Client: The target is a minor tail protein from an unclassified Caudoviricetes phage, possibly a single domain of it: MLTTRKDNWVEMFDLINRTNDALPVNDKIPRIHFPGTVANVQDSSTGAWARVSIDTLDDRQDTLSVPDGPGGTKRYRTVGLLFIQLFVPASDSRRVGMLPFVADTFKTAFRKYPHRNGLVFRNARYDASIPAEKSFERANIVVEFEYNEIQ

The starting design is a 73-residue minibinder: HLSRPSRRAERRWRALRRRLSQAAELAFRLWAAGSPEEKDRIIRRLERLFAANSQFGRKAQKILAALKRMARQ

Where does it sit?

Consultant: Its first and third helices lie against the target's strands. There the target offers hydrophobic Val79, Leu81, Phe83 and Val142, with Leu57 on a loop, among charged residues such as Asp55, Arg77, Arg125 and Glu146. All structures and outcomes here are computed predictions, and real binding may differ.

Client: Binder loop residue Gln73 hydrogen-bonds to target Arg51 and Gln85. What does Q73H do?

Consultant: Predicted binding is about the same, so the starting design remains the template, the best design so far on which each mutant is built. His73 packs against and hydrogen-bonds to target Glu133, perhaps trading one polar attachment for a comparable one.

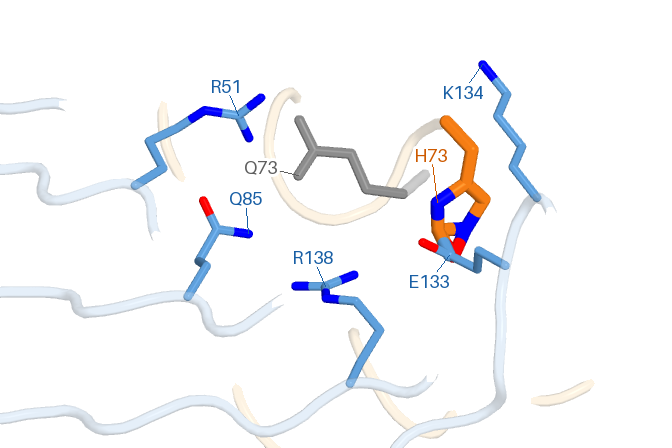
Q73H near target Arg51, Gln85 and Glu133, with the old side chain gray, the new one orange and target residues blue. In every panel, a dashed line is a polar contact in that particular model; the text goes by what most predictions agree on, which may be fewer bonds.

Client: In the binder's first helix, Ser21 hydrogen-bonds to target Asn123 and Glu144, with a backbone hydrogen bond to Arg125. What about S21Y?

Consultant: Expected binding is essentially unchanged, and the template stays. Tyr21 rests against target Asn123 and Arg125, while binder Leu20 gains contact with target Glu144. Packing may compensate for the lost hydrogen bonds.

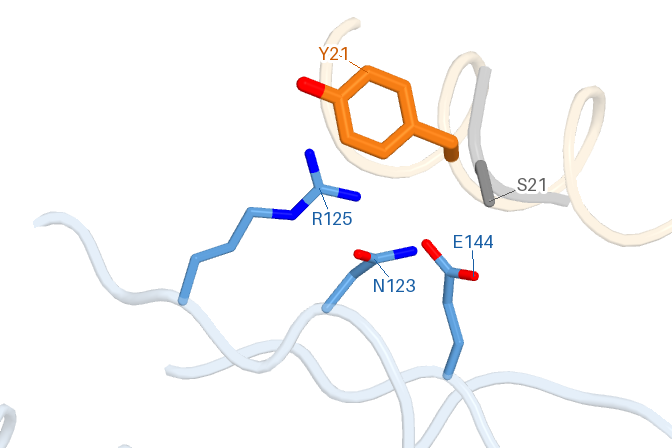
S21Y beside target Asn123, Arg125 and Glu144.

Client: And S21I, replacing that same hydrogen-bonding serine?

Consultant: This is expected to be a weaker binder, with no reliable placement on the target. Since tyrosine is tolerated, size or lost hydrogen bonds alone seem unlikely causes. Isoleucine's branching next to the backbone may fit poorly here.

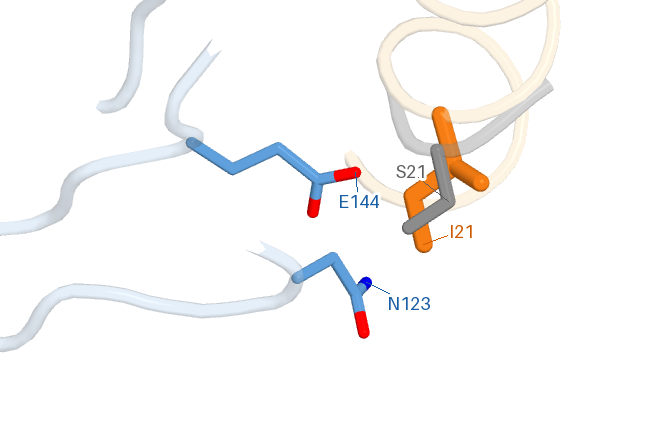
S21I beside target Asn123 and Glu144.

Client: Suppose S21W comes with R17D. Binder Arg17, in the same helix, forms a salt bridge with target Glu146 but lies near the positive Arg77 and Arg122.

Consultant: Predicted binding is weaker, and the new contacts are uncertain. Aspartate might repel target Glu146, or tryptophan might crowd its neighbors, but their effects cannot be separated.

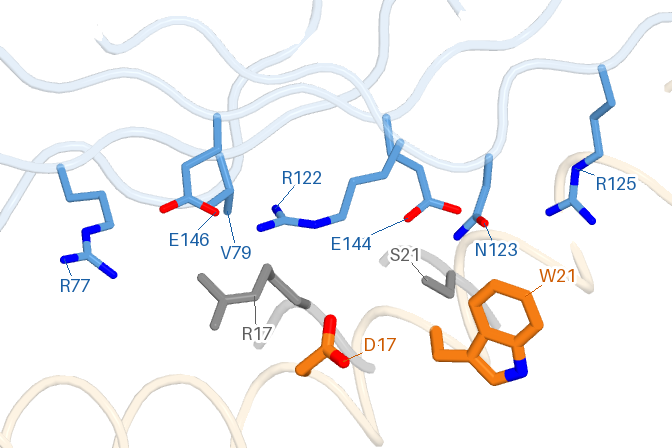
R17D and S21W laid onto the template's pose, with target Arg77, Arg122, Asn123 and Glu146.

Client: Trp13, in the binder's first helix, lies against target Asp58, Arg77 and Val79. How does W13E fare?

Consultant: It weakens predicted binding and leaves the binder's position unclear. Glutamate could in principle pair with target Arg77, but probably cannot replace a broad ring covering that arginine and Val79.

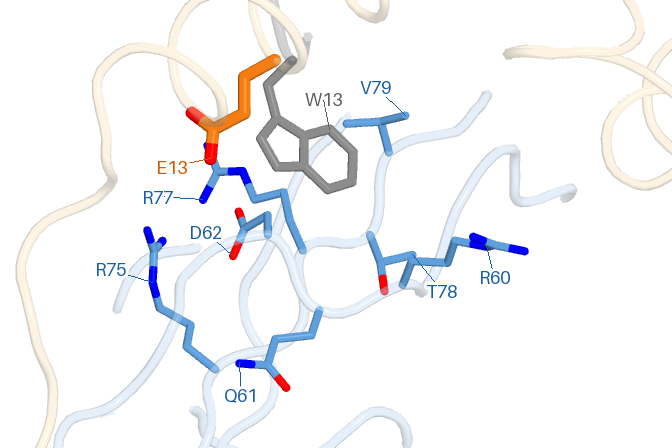
W13E with target Arg75, Arg77 and Val79.

Client: What about L2W with R17H? Binder loop residue Leu2 touches target Ile150, and binder Arg17 has its bridge to target Glu146.

Consultant: The mutant is expected to bind more weakly, and no dependable arrangement emerges. Both mutants lacking Arg17 suffer, which suggests its salt bridge matters, though each carries a second mutation that could be responsible.

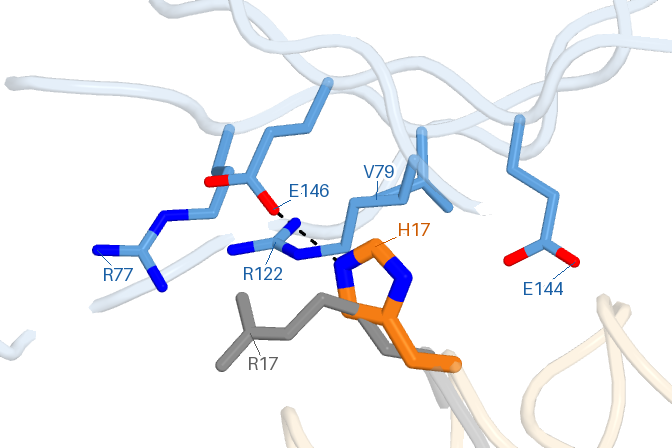
R17H among target Arg77, Arg122 and Glu146.

Client: In the binder's first helix, Ala24 grazes target Leu81, Arg125, Val142 and Glu144, and Ala32 grazes target Asp127. What happens with A24T and A32P?

Consultant: Modelled binding is weaker, without a trustworthy picture of the contacts. Threonine may need more room than is available, and proline may disturb the helix. Either could account for it.

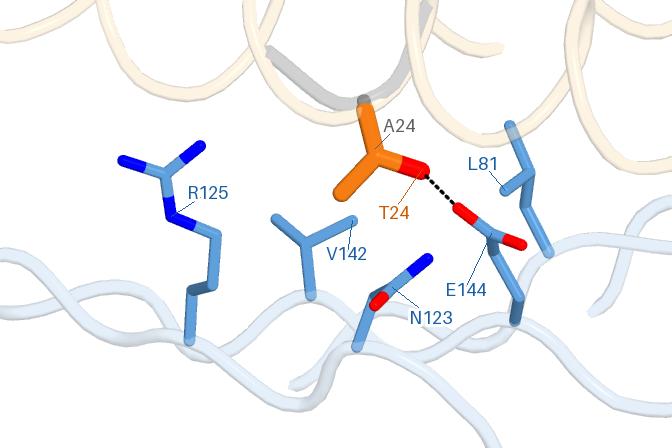
A24T facing target Leu81, Arg125, Val142 and Glu144.

Client: Met70, in the binder's third helix, packs against target Phe83 and Gln85. What does M70T give?

Consultant: A weaker binder is expected, with its placement unresolved. The short, branched threonine probably cannot reach across target Phe83 as flexible methionine does.

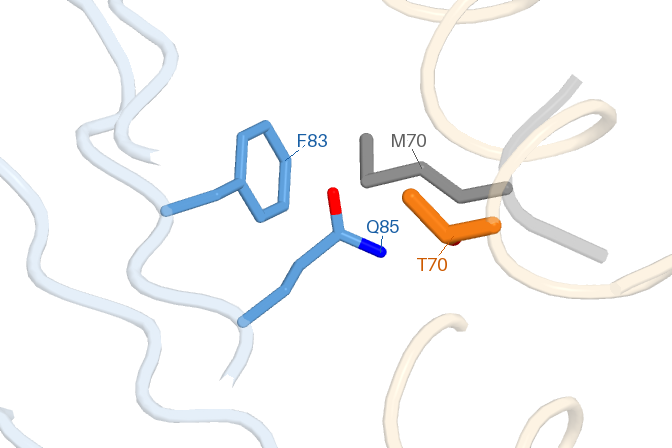
M70T near target Phe83 and Gln85.

Client: Leu20, in the binder's first helix, sits on target Leu57, Val79, Gly80 and Leu81. How about L20Q?

Consultant: Predicted binding is weaker. The new contacts cannot be assigned, but a polar amide on this hydrophobic patch would likely give up water without finding good hydrogen-bond partners.

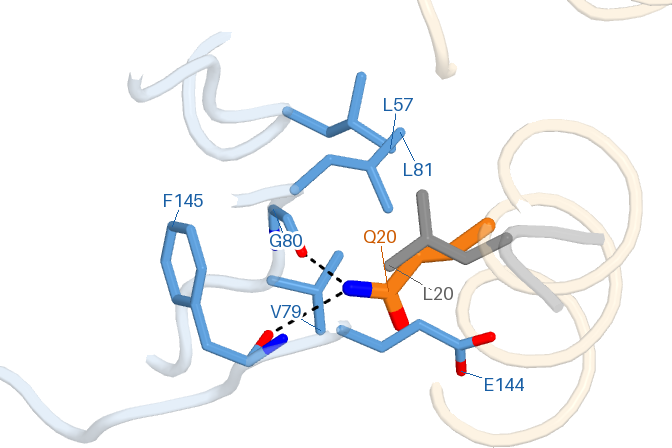
L20Q with target Leu57, Val79, Gly80 and Leu81.

Client: Returning to binder Trp13, over target Asp58, Arg77 and Val79, what does W13Y do?

Consultant: Predicted binding holds about level, so the template keeps tryptophan. Tyr13 still covers target Arg77 and Val79, and adds packing and a hydrogen bond with Glu146. Binder Arg12 now touches target Arg60, and binder Arg17 is no longer close to target Arg77. Set beside W13E, this suggests an aromatic ring is the useful feature.

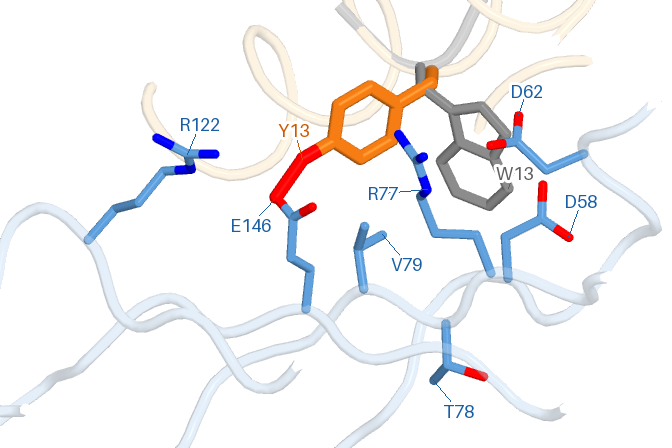
W13Y with target Arg77, Val79 and Glu146.

Client: And S3N with L20K? Binder loop residue Ser3 has a backbone hydrogen bond with target Arg75, and binder Leu20 occupies that hydrophobic patch.

Consultant: This pair is expected to be a weaker binder, with no clear docking position. Burying lysine's charge is a plausible cause, although this mutant alone cannot exclude S3N.

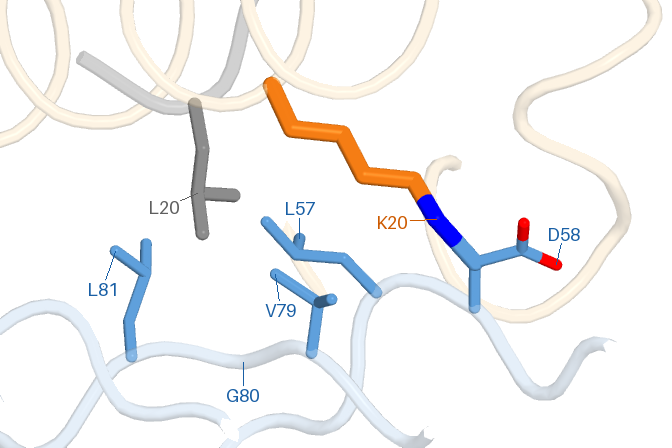
L20K near target Leu57, Asp58, Val79 and Leu81.

Client: Phe28, in the binder's first helix, contacts target Arg125, Tyr126, Asp127 and Val142. What about F28T?

Consultant: Predicted binding is stronger, and this mutant becomes the template. Thr28 only brushes target Arg125, Asp127 and Val142, while binder Lys59 gains a salt bridge with target Asp58. The contacts do not readily explain the gain; a smaller polar residue may suit this charged area.

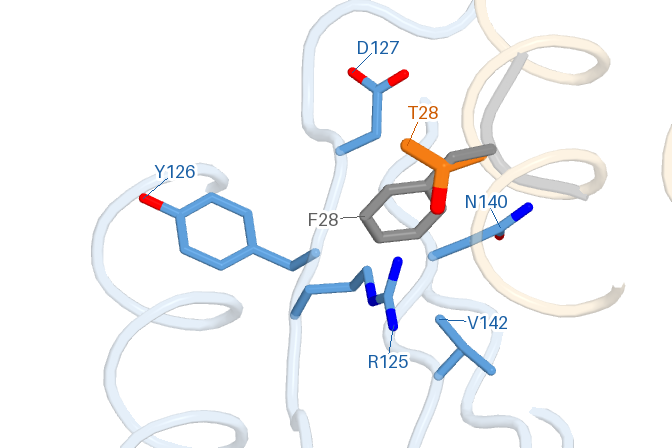
F28T beside target Arg125, Tyr126, Asp127 and Val142.

Client: On that template, what does L20K alone do to the leucine's hold on target Leu57, Val79, Gly80 and Leu81?

Consultant: Predicted binding is far weaker, and the binder cannot be placed reliably. Here lysine alone is responsible. Together with L20Q, this implies that the patch needs a nonpolar partner.

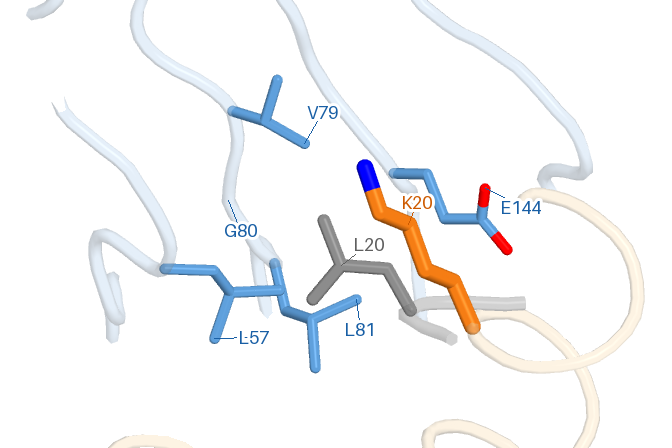
L20K with target Leu57, Val79, Leu81 and Glu144.

Client: Binder Ser21 hydrogen-bonds to target Glu144 in this template. How does S21R compare?

Consultant: There is little change in expected binding, so serine stays. Arg21 lies against target Asn123 and Glu144 without a salt bridge. Like tyrosine, it is unbranched next to the backbone, which may be why both fit where isoleucine does not.

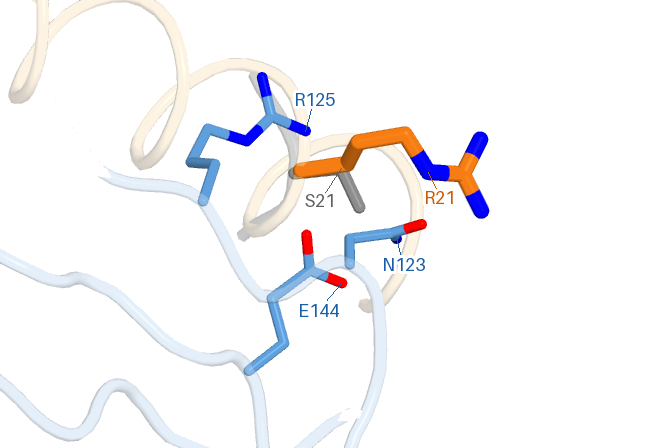
S21R beside target Asn123, Arg125 and Glu144.

Client: Consider P5R with K59E. Binder loop residue Pro5 skims target Thr63 and Arg77, and Lys59, in the binder's third helix, pairs with target Asp58.

Consultant: Modelled binding is similar, and neither mutation is kept. Arg5 finds no consistent partner, while Glu59 leans on target Leu57. The salt bridge seems dispensable, making it a doubtful explanation for the effect of F28T.

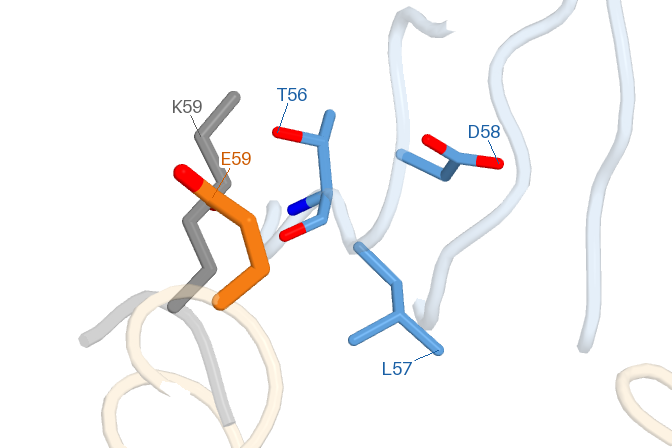
K59E near target Thr56, Leu57 and Asp58.

Client: Leu67, in the binder's third helix, touches target Phe83. What does L67I do?

Consultant: It is expected to be a far stronger binder and becomes the template. Ile67 still touches target Phe83. Elsewhere, binder Ser21 regains its hydrogen bond to target Asn123, binder Trp31 reaches target Asp127, and binder Gln73 loses its bond to target Arg51. The new shape may seat the helices better, but these modest changes hardly explain so large an effect.

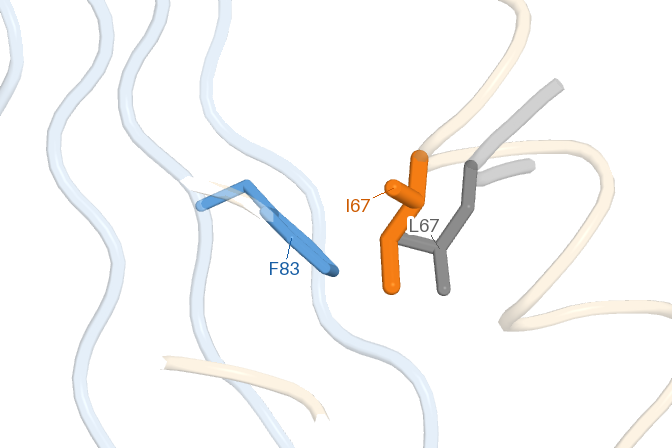
L67I against target Phe83.

Client: What about K59R with A60G? In the binder's third helix, Lys59 now rests on target Leu57, which binder Ala60 only just reaches.

Consultant: Predicted binding is much the same, and the template is retained. Arg59 keeps the Leu57 contact and hydrogen-bonds to target Thr56, while Gly60 remains marginal. The new bond may be worth little, or glycine's flexibility may offset it.

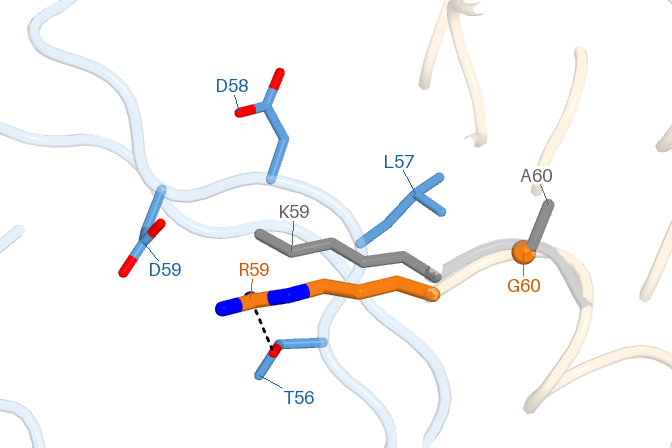
K59R and A60G near target Thr56, Leu57 and Asp58.

Client: And L16M with A66R? Binder Leu16, in the first helix, contacts target Leu57 and Asp58, and binder Ala66, in the third, lightly touches target Asp55.

Consultant: Predicted binding is stronger, and both mutations are kept. Met16 settles on target Val79. Arg66 forms a salt bridge with target Asp55, hydrogen-bonds to Ser53, and packs against both and Phe83. Binder Met70 also gains contact with target Asn140. Arginine plausibly suits a spot where an acid adjoins an aromatic ring, but neither mutation can be credited separately.

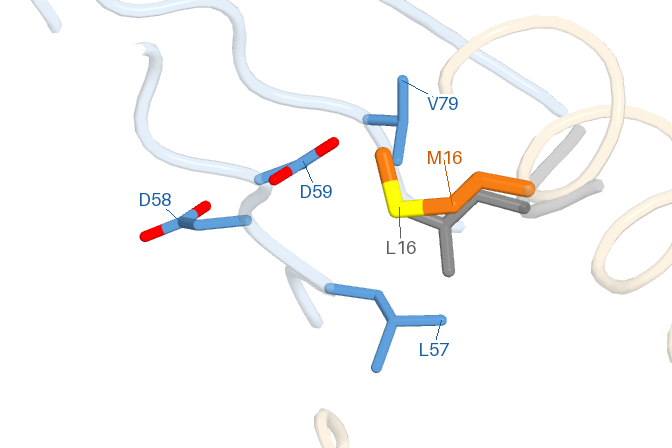
L16M with target Leu57, Asp58 and Val79.

Client: Which design is best overall?

Consultant: The one carrying L16M, F28T, A66R and L67I, whose predicted binding is far stronger than the starting design's, with a confidently modelled interface: HLSRPSRRAERRWRAMRRRLSQAAELATRLWAAGSPEEKDRIIRRLERLFAANSQFGRKAQKILARIKRMARQ

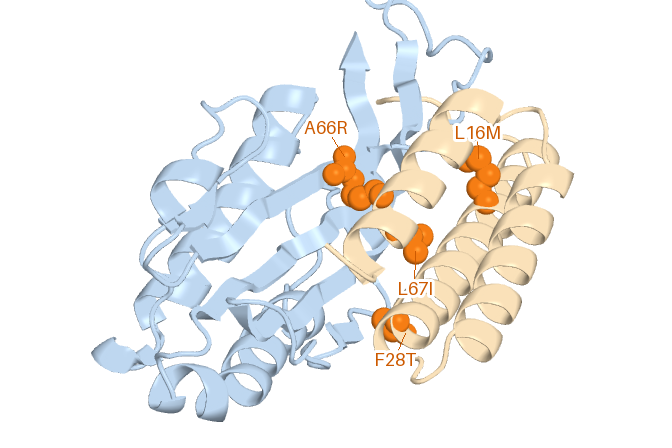
The final complex, with the target pale blue, the binder pale orange and side chains that differ from the start as orange spheres.

Client: What does this target want from a binder?

Consultant: The predictions favor hydrophobic coverage of its strands, bordered by polar contacts. In the binder's first helix, that means an aromatic residue at 13 over target Arg77 and Val79, Leu20 on the patch around target Leu81, and threonine rather than phenylalanine at 28. In the third helix, they favor Ile67 and the long Met70 against target Phe83. Binder Trp31 also covers that ring, though no mutant tests it. Binder Met16 and Arg66 are favored together, reaching target Val79 and Asp55 respectively, and binder Arg17 is probably worth keeping for its bridge to target Glu146.

Binder positions 59 and 73 appear more forgiving, and 21 accepts serine, tyrosine or arginine. The predictions argue against polar or charged residues at 20, glutamate at 13, isoleucine at 21, threonine at 70, and A24T combined with A32P. Side-chain shape deserves close attention, since an added hydrogen bond does not necessarily strengthen predicted binding.